# Substitutions in a minibinder against a Mycobacteriaceae nitroreductase

Target nitroreductase: MNASRGRLKLSVSVPMVVLTSVGARSGERREVPLSYFTDRGDVILIASNYGSTRHPAWYHNLRANPRCELYIGTRGGAFTASEVVDGKDRERLFALAVDRLARVFALHDKRSGESRKIPVLRLSPARYNS

Starting binder: MSAEMIVIGARILLQLEYKVEKNPNITAEEIKKELEDHLKEVEKNFKKRDPKSFKEMEKELREAFEKQILKPLLQ

In silico complex, binder last:
Amino acid sequence: MNASRGRLKLSVSVPMVVLTSVGARSGERREVPLSYFTDRGDVILIASNYGSTRHPAWYHNLRANPRCELYIGTRGGAFTASEVVDGKDRERLFALAVDRLARVFALHDKRSGESRKIPVLRLSPARYNS
Amino acid sequence: MSAEMIVIGARILLQLEYKVEKNPNITAEEIKKELEDHLKEVEKNFKKRDPKSFKEMEKELREAFEKQILKPLLQ
């Protein structure tokens, strides 16, 4: 990451990944950069959408076709997405996301409010050609 | 600031930082416009629902944007 050393850095080392999904309507590949976290070897993505009641396009793409790819720079591969539906697991992962993301603003006073409408997705590596 | 608003604001800042990283010729005017477009979208969704939390996030995001994106870009 030579470009980030000299002049402009991300404010916190919150990693970014490029998600490639299949467009639910078009069938075309769509790329979107997203912040991500890991849990038990899987990648966790939060489907926030500016407070809208509609979810982001990539969420719908993954619901229609859970096979996707994740890349960090030149390293990556195939993954399979599933939505985290267990309430306790979802709460834990969302709280982790909030904790990590609050540090982007250097906030020390954050609220533990919940947003139960924001989906949490778990992306697991694909082991075979899927 | 609510948990949802923290997620929203942090994601905007990170995406703007990523945009500058991938577009080294981006101008201050262009990245400022992108910030404003993001903020308008959030405001639309929160204008009646939690305007206080939105205003707190807006203040923090503008301060972080100035220090971490705009000032480095202009130097």

All structures and binding outcomes here are computed predictions, with no experimental measurements behind them.

## 1. E4Y/E17I/N45I/P72I

The starting binder is the initial working design. Its E4 contacts target I118, E17 contacts target L10, N45 hydrogen-bonds to the target's Y50 backbone, and P72 has no steady partner. With these substitutions, predicted binding is far down.

Binder I45 still lies against target Y50–S52, but its side chain cannot hydrogen-bond, and Y4 only grazes I118. Either change may contribute.

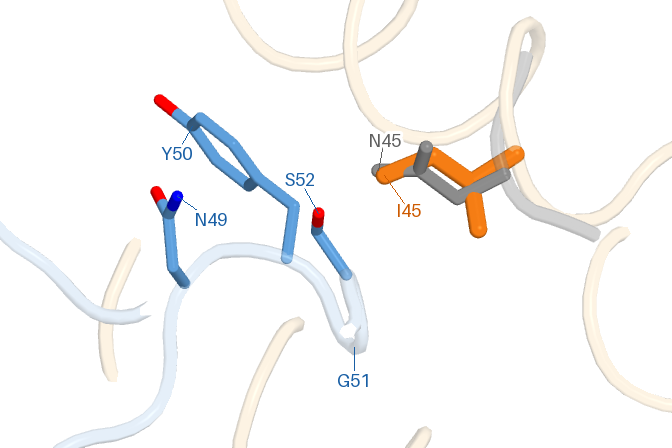
N45I beside target N49–S52, with the old side chain gray, the new one orange and target residues blue. Here and below, any dashes link polar atoms that lie close in one sampled model; the description keeps to bonds found in a majority of the models.

## 2. A10N/V42L/A64V

Binder A10 sits against target L101 and V104, V42 meets Y50, and A64 grazes F105. Were the binder to take on these substitutions, a large loss of binding would be expected.

N10 hydrogen-bonds to target S35, but burying an amide beside hydrophobic residues is probably costly. L42 also largely leaves target Y50.

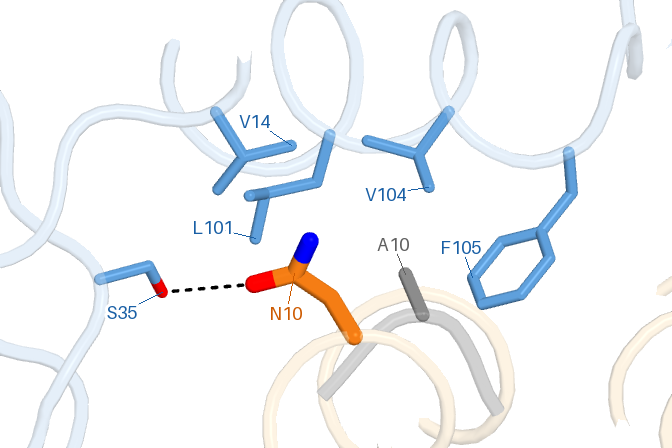
A10N with target V14, S35, L101, V104 and F105.

## 3. M1F/E21A/A64Y

Binder M1 touches target L107, A64 grazes F105, and E21 has no steady contact. The substitutions render the binder less potent in the prediction.

F1 keeps the same partner and Y64 hardly engages. Binder R11 loses its hydrogen bonds to target S48 and the I46 backbone, a plausible cost.

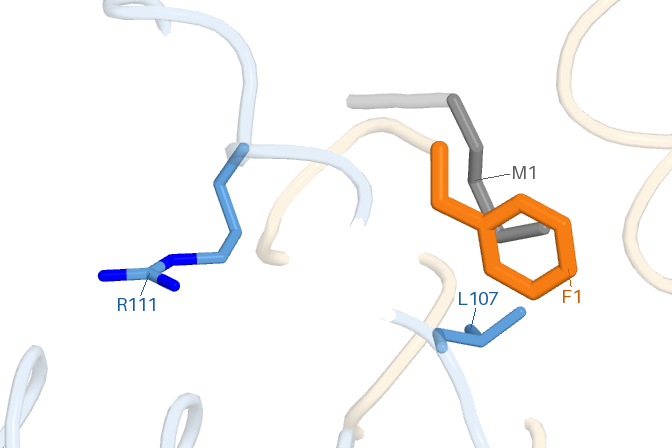
M1F with target L107 and R111.

## 4. A3R/L14R/E17K

Binder A3 contacts target V98, L14 contacts V14 and V104, and E17 contacts L10. In silico, this variant's affinity is about on par with the working design, which stays.

R3 forms a salt bridge with target E91, and R14 hydrogen-bonds to the R100 backbone. Lost hydrophobic packing at binder V7 and A10 may offset these additions.

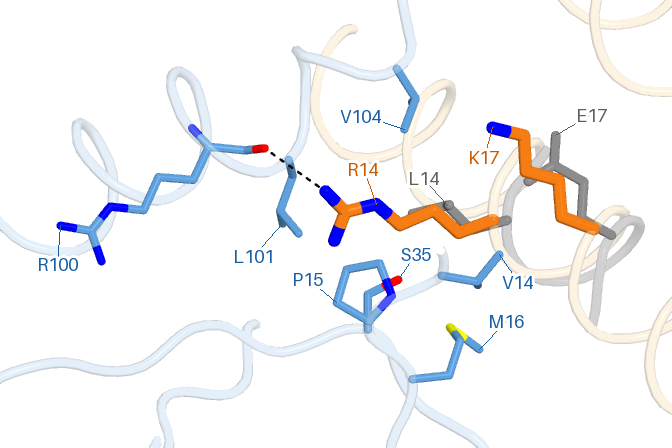
L14R/E17K with target V14, P15, R100, L101 and V104.

## 5. E4H/E17L/H38L/P72T

Binder H38 hydrogen-bonds to target Y50, while E4 touches I118 and E17 touches L10. P72 is free of steady contacts. The predicted binding call is a large loss.

L38 keeps the packing without the hydrogen bond. H4 bonds to target S48, while binder R11 trades S48 and I46 for Y50. Disruption of this polar network probably hurts.

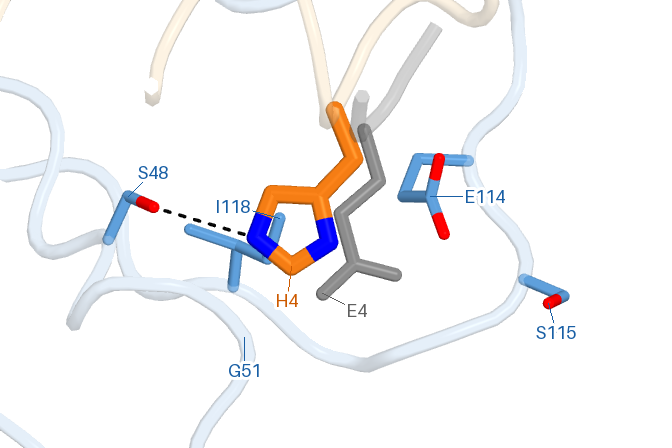
E4H with target S48, G51 and I118.

## 6. I8Y/E17K/N45Q

Binder I8 and N45 both meet target Y50, N45 through a hydrogen bond, and E17 touches target L10. Predicted binding after substitution: reduced.

Y8 reaches the target's G51 backbone, but binder H38 and E41 come off Y50. Q45 lacks the original hydrogen bond, suggesting that amide length matters here.

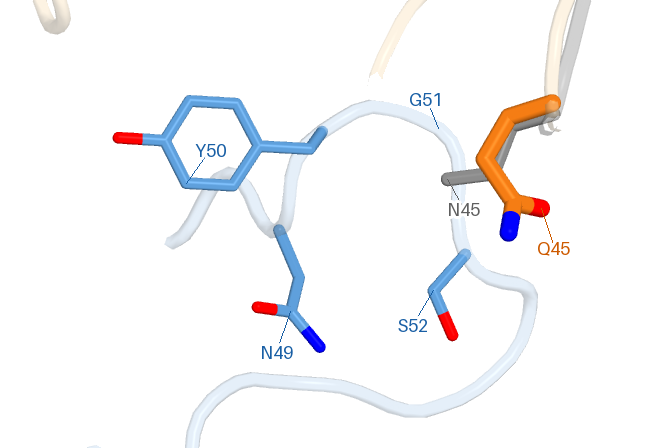
N45Q with target N49–S52.

## 7. V7A/Y18F/I69V

Binder V7 rests on target F94 and L101, Y18 rests on M16 and P33, and I69 has no steady contact. Computed binding is far down against the working design.

A7 scarcely reaches target L101, likely leaving a hydrophobic patch underfilled. F18 trades target M16 for V18, and binder H38 loses its bond to Y50.

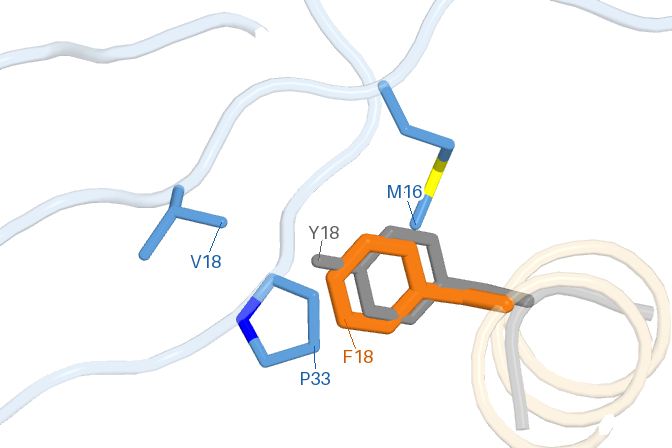
Y18F with target M16, V18 and P33.

## 8. M1E/V20F/N45M

Binder M1 touches target L107, N45 bonds to the Y50 backbone, and V20 lacks a steady partner. Were the binder to adopt these changes, the predicted result would be a large loss.

The complex cannot be modelled with confidence, so contacts offer no explanation. Methionine does lack the amide of binder N45.

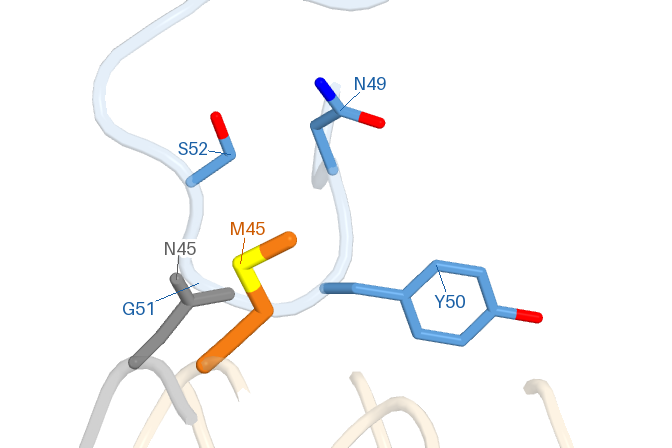
N45M with target N49–S52.

## 9. E4Q/R11S/V42I

Binder R11 hydrogen-bonds to target S48 and the I46 backbone, E4 meets I118, and V42 meets Y50. These substitutions lower the binder's predicted potency.

Q4 keeps its contact, but S11 appears too short to make the bonds. Binder H38, E41, I42 and N45 all loosen around target Y50.

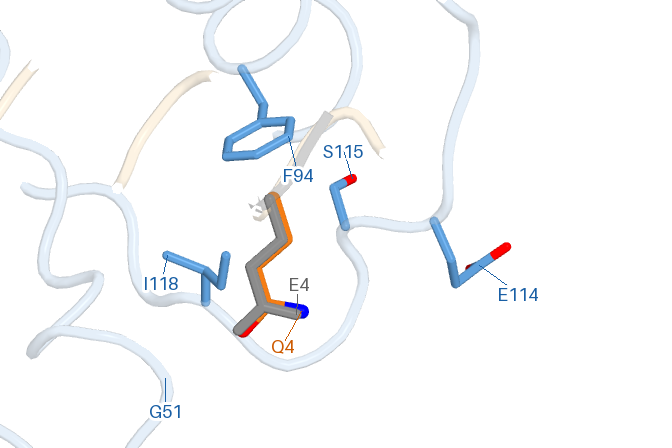
E4Q with target G51, F94 and I118.

## 10. E4Y/I6T/L73V/Q75D

Binder E4 touches target I118 and I6 spans V98 and A102, while L73 and Q75 have no steady contacts. In silico, affinity declines sharply relative to the working design.

T6 retains only target A102, and Y4 adds G51. Reduced hydrophobic packing may contribute, but the contacts do not explain so large a drop.

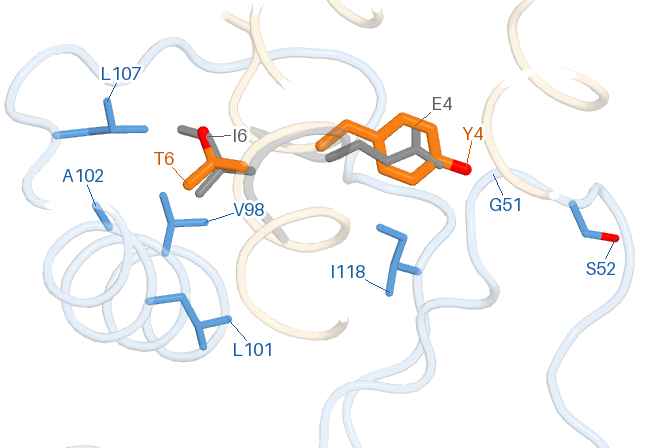
I6T/E4Y with target G51, V98, A102 and I118.

## 11. V20I/E60K/A64Q/Q75R

Binder E60 contacts target L107 and A64 grazes F105. Neither V20 nor Q75 engages steadily. The predicted call is essentially no change, and the working design stays.

K60 bonds to the target's F105 and A106 backbone, and Q64 settles against F105. Exposed hydrogen bonds may gain little because they replace bonds to water.

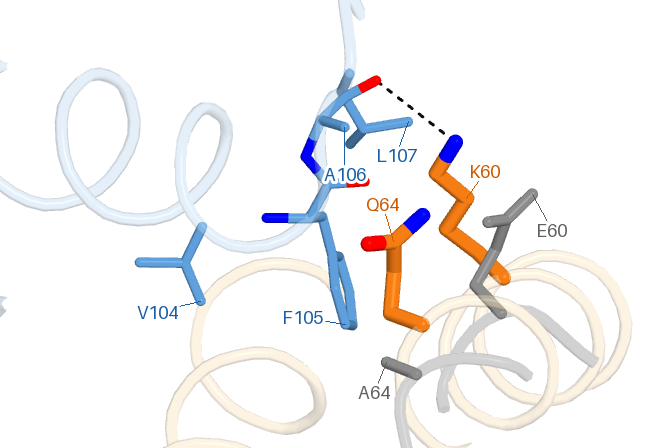
E60K/A64Q with target V104–L107.

## 12. A3K/V7L/E41Q/E60V

Binder A3 touches target V98, V7 touches F94 and L101, E41 touches Y50, and E60 touches L107. Predicted binding after substitution: improved. This variant becomes the working design.

The pose shifts. L7 adds target I46 and A97, V60 meets F105, and K3 and Q41 keep their partners. Fuller hydrophobic packing is a likely reason, consistent with the V7A variant, though no substitution is tested alone.

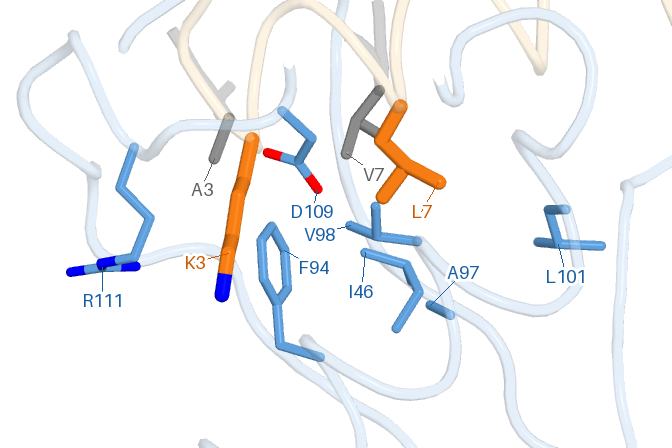
V7L/A3K with target I46, F94, A97, V98 and L101.

## 13. L13F/Q41H/F46I/A64L

Binder L13 now contacts target V104, which A64 grazes. Q41 meets target Y50 and F46 meets G51. With these substitutions, modelled binding is down against the new working design.

L64 gains target V104 and F105, but the pose moves, I46 nearly leaves G51, and binder H38 loses its bond to Y50. Added bulk may pull the binder off that loop.

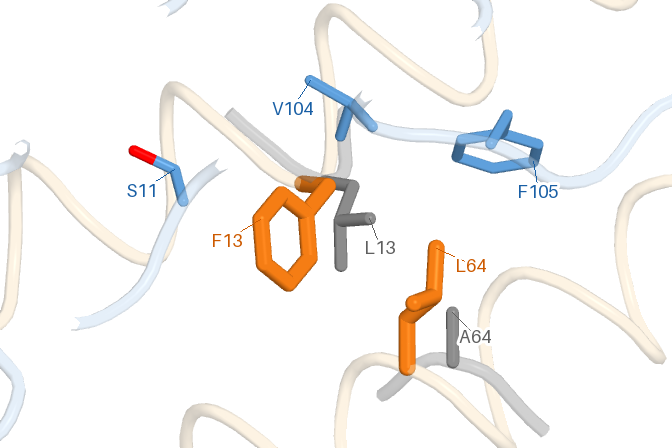
L13F/A64L with target S11, V104 and F105.

## 14. K3E/I12Y/N45I

Binder K3 touches target V98, I12 touches Y50, and N45 bonds to the Y50 backbone. Were the binder to take these on, binding would be expected to fall steeply.

E3 and Y12 keep their partners, but I45 retains only target G51. Losing the N45 hydrogen bond is again a plausible cause, and E3 may be repelled by nearby target D109.

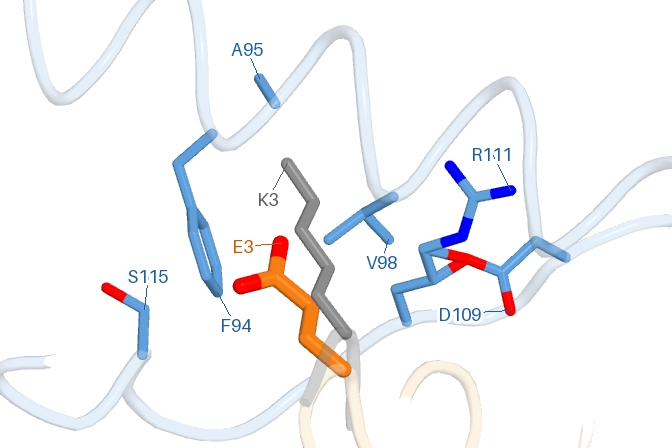
K3E with target F94, V98 and D109.

## 15. I6S/R11Q/Q68R

Binder I6 rests on target F105, R11 bonds to S35, S48 and the I46 backbone, and Q68 grazes V104. The substitutions render the binder more potent in the prediction, and are carried forward.

S6 hydrogen-bonds to the target's F105 backbone and packs against A106. Q11 gives up target S35 but keeps I46 and S48, perhaps sparing the cost of burying a charge. R68 stays marginal. Both S6 and Q11 could contribute.

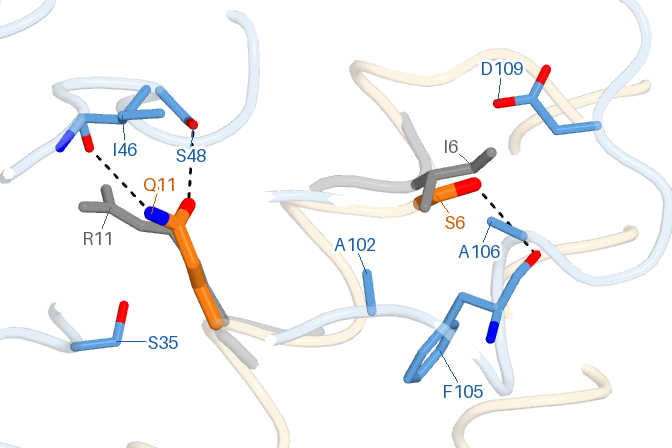
I6S/R11Q with target S35, I46, S48, F105 and A106.

## 16. S6Y/Q15I/E21N

Binder S6 bonds to the target's F105 backbone, Q15 bonds to the P33 backbone, and E21 touches L10. In silico, affinity declines relative to the working design.

Y6 makes broad contacts, but binder M1, A10 and M57 leave target F105, suggesting crowding. I15 loses its hydrogen bond and N21 loses target L10.

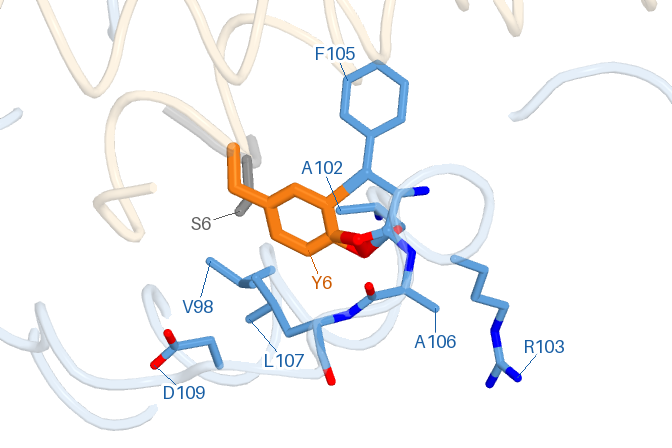
S6Y with target V98, A102, F105 and L107.

## The resulting design

Variant 15 is the best overall, with a confidently modelled interface and far better predicted binding than the start. It carries A3K/I6S/V7L/R11Q/E41Q/E60V/Q68R.

Final binder: MSKEMSLIGAQILLQLEYKVEKNPNITAEEIKKELEDHLKQVEKNFKKRDPKSFKEMEKVLREAFEKRILKPLLQ

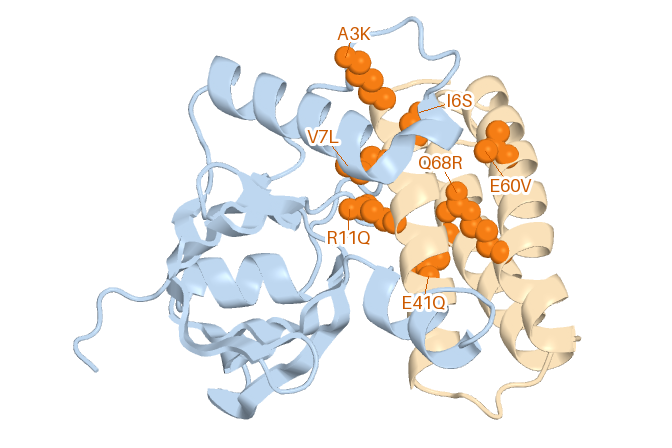
The final complex, with the target pale blue, the binder pale orange and substituted side chains as orange spheres.

## What the predictions favor

Because substitutions came in groups, these preferences are inferences. The target's hydrophobic face favors leucine at binder position 7, against I46, F94, A97 and L101. Target F105 is best surrounded by small residues at binder positions 6 and 10 and nonpolar M1, M57, V60 and L61.

Binder position 11 needs a polar side chain long enough to reach target S48 and the I46 backbone, as glutamine does. Target Y50 favors hydrogen bonds from binder H38 and N45, with I8, I12, Q41 and V42 packed around it. Near target M16 and P33, binder L14 and Y18 supply packing and Q15 a backbone bond.

The predictions argue against replacing binder N45 or H38, shrinking position 7, or shortening position 11 to serine. Every variant introducing tyrosine is also predicted to bind worse, so extra bulk and new contacts are poor guides when existing interactions are lost.